# Side-chain substitutions in a minibinder against a MarR-type protein

## The starting design

The starting design is an 88-residue helical minibinder that lays its second helix across an HTH marR-type domain-containing protein. All structures and binding effects described here are model predictions, and experiments might show otherwise.

Target sequence: MKPLPPPTQLSATDYELLADFRYALRRFAAFSENAAAGLDLMPQQHQALLAIKGTRKSTPGRRGLYVGEIAERLLIRPHTAAELVGRLARLDLVSREGDPEDGRRVEVVLTAKAERMLEDLSASHLEELRAMRPLLTRLLTRIGDDPSQD

Starting binder sequence: PSPVEKGLEQVVAIAKQYGIDKNTLYNIYAYYRDAKADGEDPGGDEDDEGLSPKDRASKMILRIMDEADFDKNITPDEMEKELDALFQ

Modelled complex:
Amino acid sequence: MKPLPPPTQLSATDYELLADFRYALRRFAAFSENAAAGLDLMPQQHQALLAIKGTRKSTPGRRGLYVGEIAERLLIRPHTAAELVGRLARLDLVSREGDPEDGRRVEVVLTAKAERMLEDLSASHLEELRAMRPLLTRLLTRIGDDPSQD
Amino acid sequence: PSPVEKGLEQVVAIAKQYGIDKNTLYNIYAYYRDAKADGEDPGGDEDDEGLSPKDRASKMILRIMDEADFDKNITPDEMEKELDALFQ
Repeated sequence: MKPLPPPTQLSATDYELLADFRYALRRFAAFSENAAAGLDLMPQQHQALLAIKGTRKSTPGRRGLYVGEIAERLLIRPHTAAELVGRLARLDLVSREGDPEDGRRVEVVLTAKAERMLEDLSASHLEELRAMRPLLTRLLTRIGDDPSQD
Repeated sequence: PSPVEKGLEQVVAIAKQYGIDKNTLYNIYAYYRDAKADGEDPGGDEDDEGLSPKDRASKMILRIMDEADFDKNITPDEMEKELDALFQ
């Protein structure tokens, strides 16, 4: 565990920045959890589907993620990712497909059912992000503006 | 029996002992193949002290798969067939 920074280097505005950032994260998480619950999705299930859809793939032929990539994107242990993928497959939200670029690997790919669910969720999530824009702009401005008291 | 046949019996036995279902065990195998294709150690995490029983079982399963060279000796299709048969 790293030692804490000396307290004399922090200002009231530094604490306000940190508090506002934690609030922004909490606000979006609470919105997202409530929206996913409206479709009977657990938060991790929604997060996995979005990761599979939204993560940039380095190989042109890929349509999904490997189990290890899902674990990395969600910051969960490999066994937890393996269980999660199994639950998603049982719900007909993902399928496991041979990777056409590397036959030794198995892709976890969204089903049409999951694509439709994500489409419904993503529109409202983008609306919430836009509503949060004044808060996010203030955070970004303050992170960039105060090098003078380094 | 071959090393992969013995390994398969062992990983299924561990999975059943720890309540790891067929689909989860297959996905552990998929994770193993991906890690091997990248040249990584599939079980190369920190120590076991903070791990749940299922996480520890999964590490045991990964070690058995690596020792028996599952990536070279059983294909994803064969693994799925074997698990269907062994989880009767």

Along helix 2, binder Thr24, Asn27 and Tyr31 meet a target surface that includes Val67, Pro78, Ala82 and Val85. Around them, binder Asp21 pairs with target Arg90, Asp38 with target Arg105, and both Glu46 and Asp55 with target Arg77. Each round modifies the best design so far.

## Round 1: Asp21→Trp/Asp34→Gln/Ala37→Tyr

Loop residue Asp21 forms a salt bridge with target Arg90, while Asp34 and Ala37 in helix 2 touch target Tyr66 and Arg105, respectively. Predicted binding is reduced, and the starting design stays. The variant has no reliable placement on the target. Removing two acids from a face that meets several arginines may contribute.

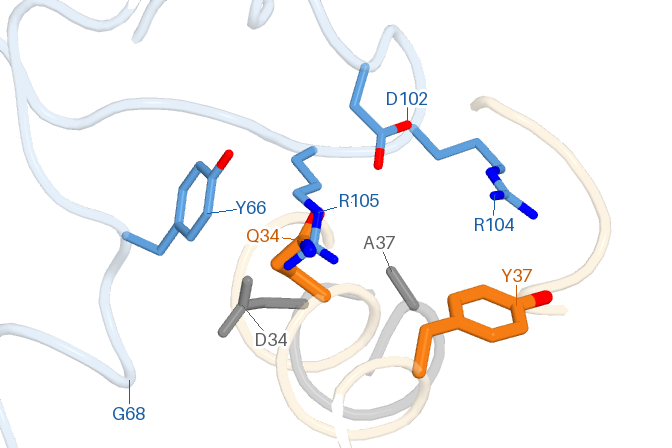
Asp34→Gln and Ala37→Tyr are overlaid on the earlier pose near target Tyr66 and Arg105, with old side chains gray, new ones orange and target residues blue. Dashes in these pictures mark polar contacts in a single prediction; the description keeps to bonds found in a majority of the models.

## Round 2: Asp45→Pro/Asp55→Leu

Asp45 lies in a loop without steady target contact, and Asp55 in helix 3 pairs with target Arg77. The combination is computed to be strongly unfavorable, leaving the binding mode uncertain. Leucine cannot replace the salt bridge, and proline may also distort the loop.

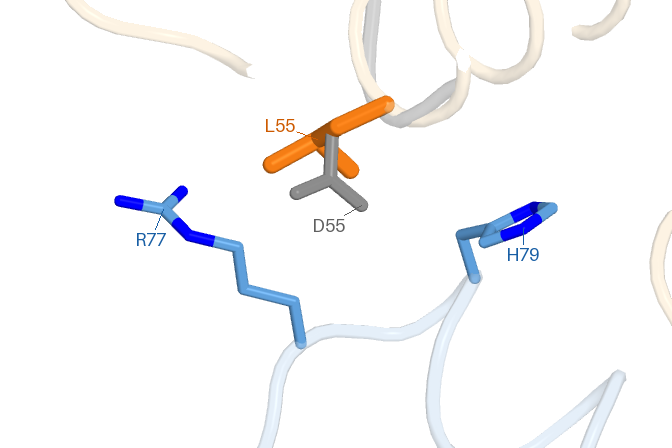
Asp55→Leu is overlaid on the earlier pose beside target Arg77 and His79.

## Round 3: Asn23→Asp

Asn23, early in helix 2, hydrogen-bonds to target Arg96. Predicted affinity increases, and the substitution is carried forward. Asp23 forms salt bridges with target Arg90 and Arg96, so the gain probably comes from adding negative charge between two arginines with little change in size.

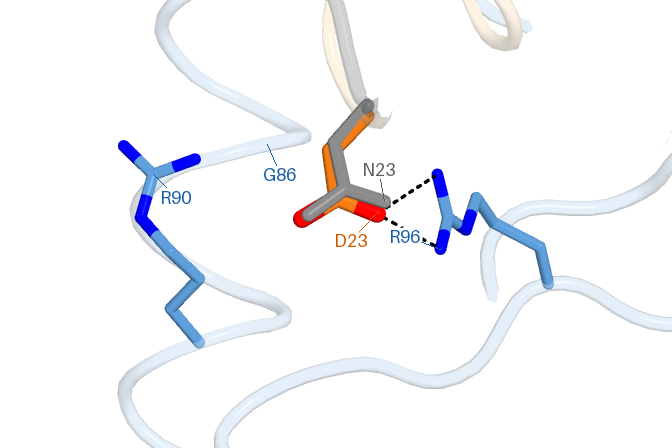
Asn23→Asp is shown with target Gly86, Arg90 and Arg96.

## Round 4: Asp21→Trp/Thr24→Tyr/Ala30→Met

Asp21 pairs with target Arg90, Thr24 rests against target Ala82 and Glu83, and Ala30 touches target Val106. This variant ranks far lower and is dropped. No dependable pose emerges, possibly because three larger side chains hold helix 2 away from the target.

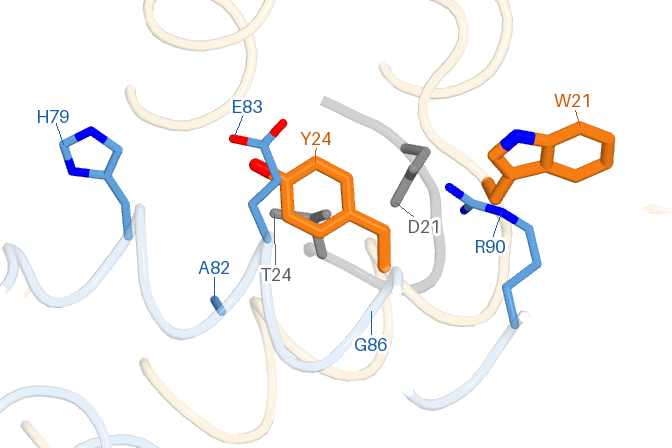
Thr24→Tyr and Asp21→Trp appear with target Ala82, Glu83 and Arg90.

## Round 5: Thr24→Asn

Here Thr24, which lies against target Ala82 and Glu83, changes alone. Predicted affinity decreases sharply, and threonine is retained. Without a trustworthy pose the cause is uncertain, but threonine's compact, branched shape may fit the target helix better than an amide does.

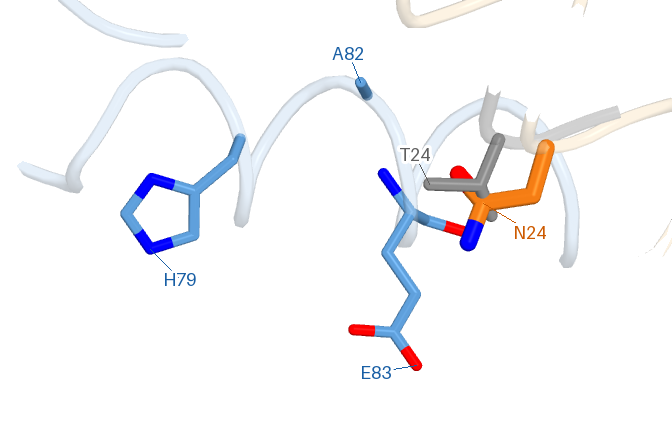
Thr24→Asn is drawn beside target His79, Ala82 and Glu83.

## Round 6: Tyr26→Ser/Asn27→Thr/Leu51→Phe

In helix 2, Tyr26 leans on target Arg96, while Asn27 touches target Val85 and hydrogen-bonds to Arg96 and the Ala82 backbone. Loop residue Leu51 contacts target Arg77. The result is a poorer predicted binder.

Ser26 and Thr27 both hydrogen-bond to target Arg96, and Phe51 still meets Arg77. However, the backbone hydrogen bond disappears, as does the bridge from binder Asp23 to target Arg90. Either loss could contribute.

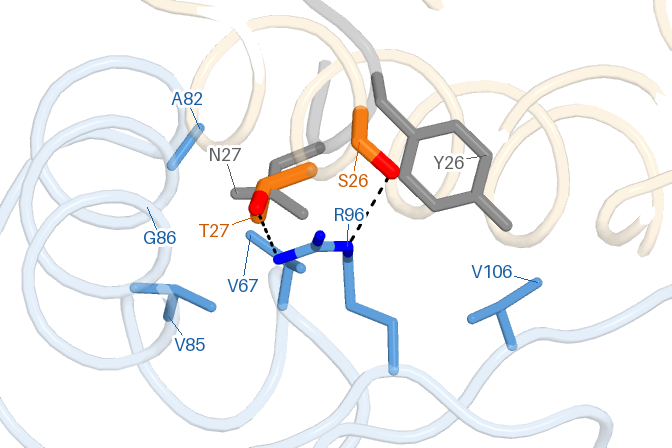
Asn27→Thr and Tyr26→Ser are shown with target Val67, Ala82, Val85 and Arg96.

## Round 7: Ile20→Thr/Thr24→Val

Loop residue Ile20 sits against target His79, and Thr24 against target Ala82 and Glu83. The pair is computed to be unfavorable. Val24 preserves threonine's contacts, but Thr20 only grazes His79, and binder Asp23 loses its bridge to target Arg90. Looser packing at position 20 is a plausible cause, though the missing hydroxyl at 24 may also matter.

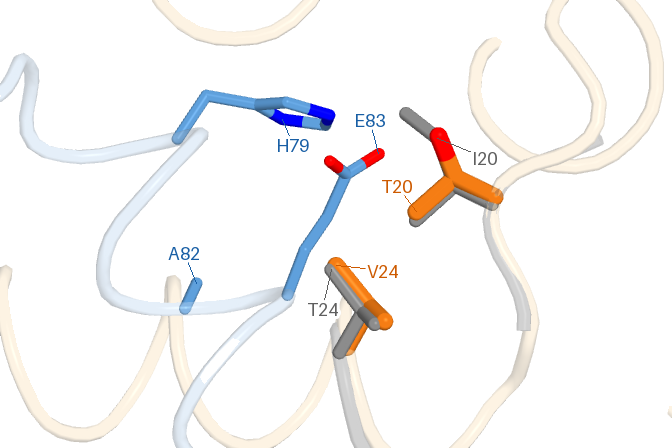
Thr24→Val and Ile20→Thr appear beside target His79, Ala82 and Glu83.

## Round 8: Asp34→Tyr/Leu51→Gln/Asp55→Tyr

Asp34 touches target Tyr66 and Arg105, while Leu51 and Asp55 hold target Arg77 through packing and a salt bridge. Predicted binding is greatly reduced, and the complex is poorly defined. Exchanging two acids for bulky rings may spoil both charge and shape complementarity.

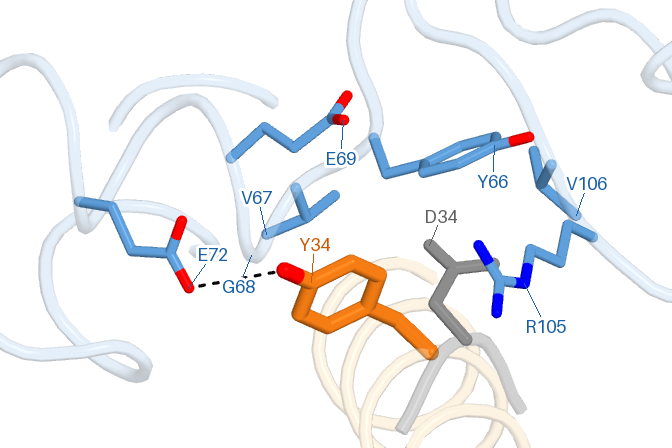
Asp34→Tyr is drawn among target Tyr66, Val67, Gly68 and Arg105.

## Round 9: Ile28→His/Tyr31→Val/Arg33→Asp

All three positions lie in helix 2. Ile28 brushes target His79 and Ala82, Tyr31 covers target Val67, Gly68 and Pro78, and Arg33 hydrogen-bonds to the backbone of target Arg104. The variant ranks much lower and cannot be placed with confidence. Valine probably leaves the patch beneath the tyrosine ring uncovered, although its effect is not isolated.

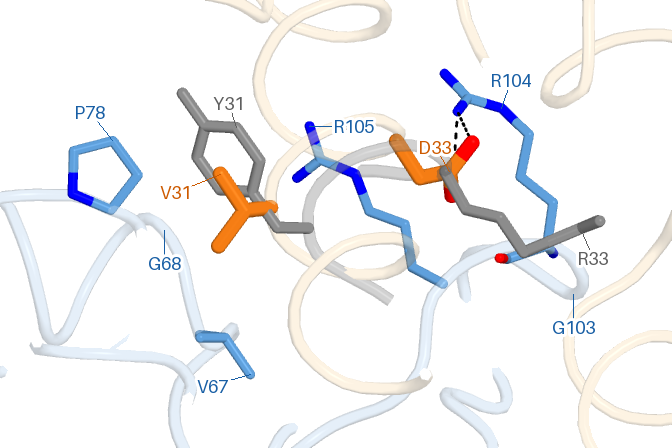
Tyr31→Val and Arg33→Asp are shown with target Val67, Gly68, Pro78 and Arg104.

## Round 10: Asp38→Tyr

Asp38, late in helix 2, forms a salt bridge with target Arg105. A large decrease in predicted affinity follows, so the round 3 variant remains the best design so far. No reliable pose is available to explain it, and the cause could be the added ring, the lost charge or both.

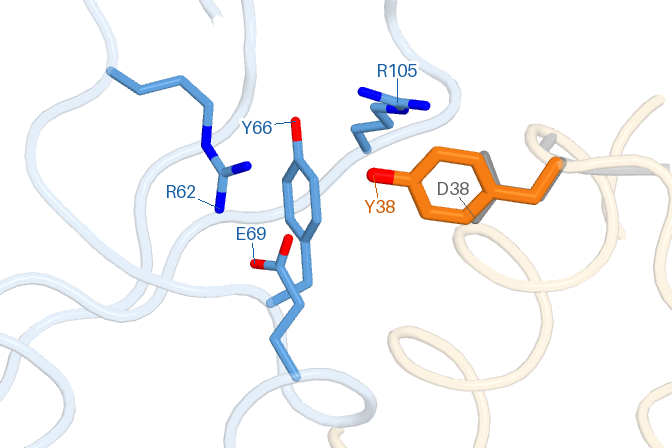
Asp38→Tyr appears with target Arg62, Tyr66, Glu69 and Arg105.

## Round 11: Asp23→Leu

Asp23 bridges target Arg90 and Arg96. Predicted binding is essentially unchanged, and aspartate stays. Leu23 settles against target Gly86 and Arg90, while target Arg96 gains a hydrogen bond from binder Tyr26 and a salt bridge from binder Glu80. These contacts appear to offset the lost ion pairs.

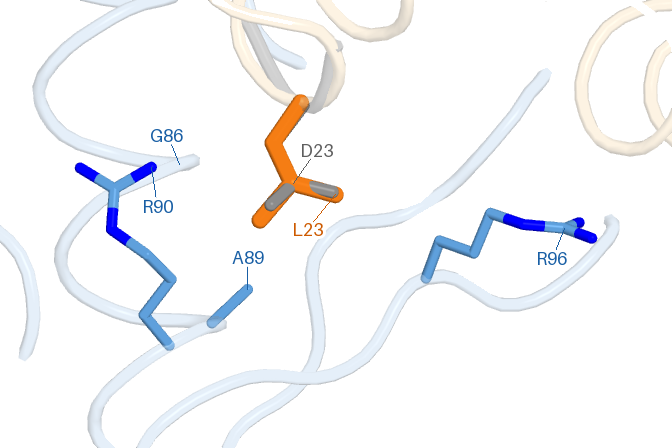
Asp23→Leu is drawn with target Gly86, Ala89, Arg90 and Arg96.

## Round 12: Ala30→Trp

Ala30, midway along helix 2, touches target Val106. The substitution gives a poorer predicted binder. Trp30 reaches target Arg104 and Arg105 as well as Val106, but binder Ile20 loses its packing with target His79, Arg33 its packing with Arg104, and Asp23 its bridge to Arg96. The large ring seems to gain local contact by unsettling the wider interface.

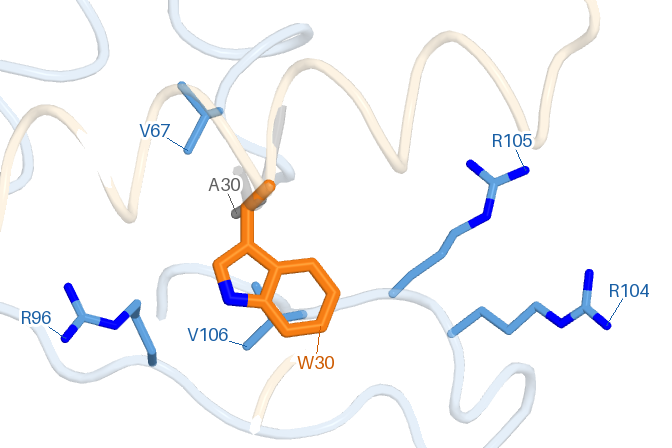
Ala30→Trp is shown beside target Arg104, Arg105 and Val106.

## Round 13: Asp38→Arg/Asp55→Glu

Asp38 pairs with target Arg105, and Asp55 with target Arg77. Predicted binding is improved, and both substitutions are kept.

Glu55 maintains the salt bridge and also reaches target His79, while the backbone of binder Gly50 gains a hydrogen bond to Arg77. Arg38 pairs with target Glu72, despite lying near the like charge of Arg105. Glutamate's extra length may help, but neither change is tested alone. An acid at 38 is evidently dispensable here, suggesting that tyrosine's problem in round 10 is its shape or its inability to form any ion pair.

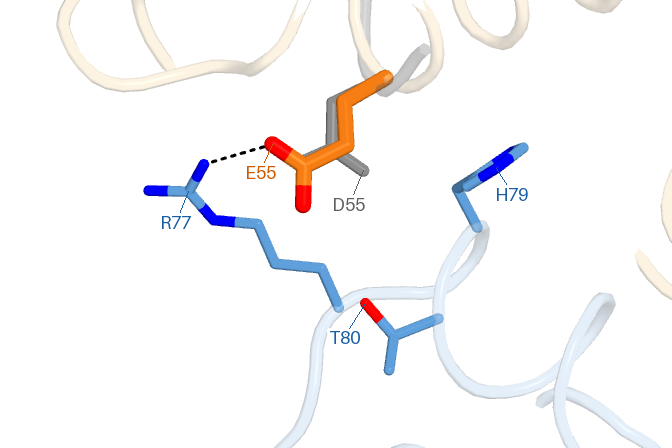
Asp55→Glu appears with target Arg77, His79 and Thr80.

## Round 14: Lys6→Ile/Arg33→Asn/Ala85→Glu

Lys6 in helix 1 and Ala85 in helix 4 make no lasting target contact. Arg33 lies against target Arg104 and hydrogen-bonds to its backbone. The variant ranks higher and becomes the best design so far.

Asn33 preserves both interactions, and binder Pro76 gains contact with Arg104, while Ile6 and Glu85 remain off the interface. Less positive charge facing an arginine-rich site may explain the gain, but all three substitutions shift the binder's charge that way.

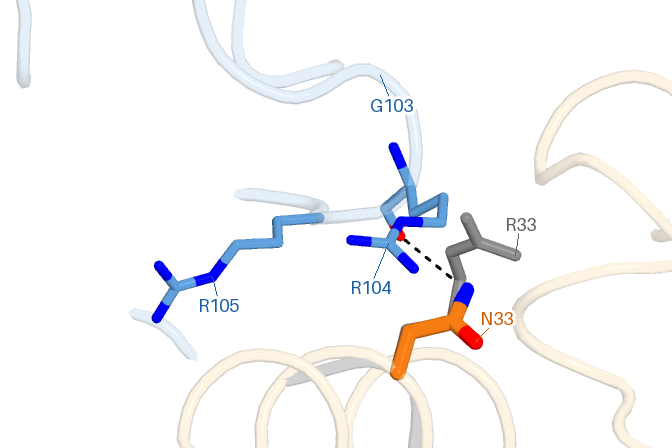
Arg33→Asn is drawn with target Gly103, Arg104 and Arg105.

## Round 15: Asp34→Glu/Leu51→Trp

Asp34 now touches target Tyr66 and pairs with Arg105, and Leu51 rests on target Arg77. The variant ranks about level and is not adopted. Glu34 trades the salt bridge for hydrogen bonds to the backbone of target Val67 and Gly68, and Trp51 stays on Arg77. Binder Glu80 gains a bridge to target Arg96, but Asn27, Ala30 and Tyr31 in helix 2 lose contacts, so the effects may cancel.

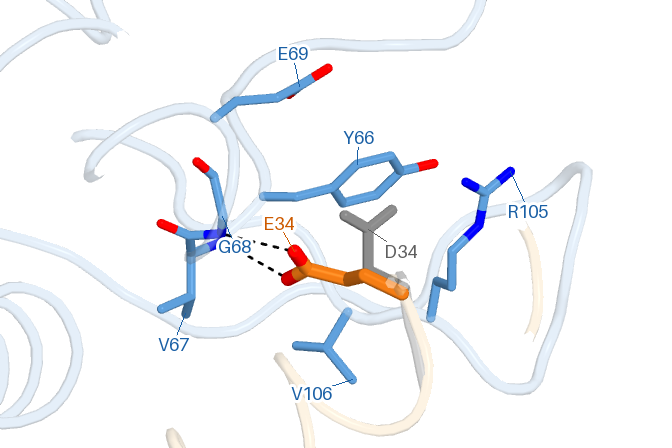
Asp34→Glu is shown among target Tyr66, Val67, Gly68 and Arg105.

## Round 16: Leu86→Arg

Leu86 in helix 4 has no persistent contact with the target. Predicted affinity stays about the same, and leucine is retained. Arg86 also remains off the interface, which probably explains the neutral result.

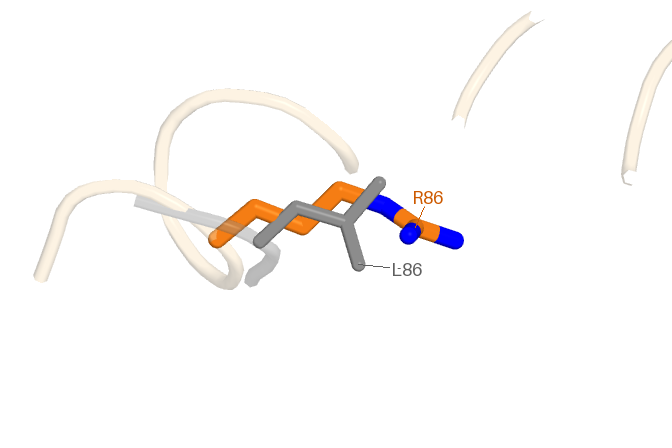
Leu86→Arg is shown with no target residue close enough to draw.

## The final design and the target's preferences

The best design overall comes from round 14 and ranks far higher than the start. It carries Lys6→Ile/Asn23→Asp/Arg33→Asn/Asp38→Arg/Asp55→Glu/Ala85→Glu. Its interface is confidently predicted, although the bridge from binder Arg38 to target Glu72 does not persist.

Final binder sequence: PSPVEIGLEQVVAIAKQYGIDKDTLYNIYAYYNDAKARGEDPGGDEDDEGLSPKERASKMILRIMDEADFDKNITPDEMEKELDELFQ

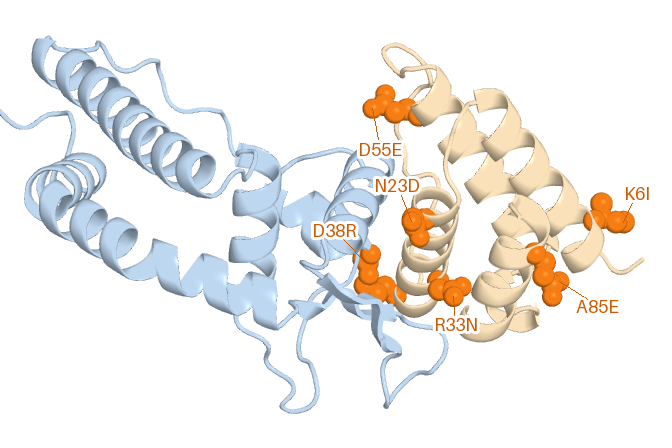
The final complex is shown with the target pale blue, the binder pale orange and side chains that differ from the start as orange spheres.

The predictions favor a closely fitting helix 2, with compact Thr24 against target Ala82 and Glu83, and small Ala30 against target Val106. Binder Asn27 supplies an amide to the target backbone and Tyr31 a ring over target Val67, Gly68 and Pro78, though both are varied only in combinations.

Around this core, the predictions favor mostly acidic or neutral partners for the target's arginines: Asp21 for Arg90, Asp23 for Arg90 and Arg96, Asn33 for Arg104, Asp34 for Arg105, and Glu46 and Glu55 for Arg77. Binder Ile20, Glu55 and Ser58 also pack around target His79. There is some latitude, since leucine serves about equally at position 23, and arginine is accepted at 38 alongside Glu55.

The predictions disfavor asparagine at 24, tryptophan at 30 and tyrosine at 38, as well as combinations that replace the acids at 21 or 55 with bulky, uncharged side chains. Added contacts appear worthwhile only when the rest of the interface stays seated.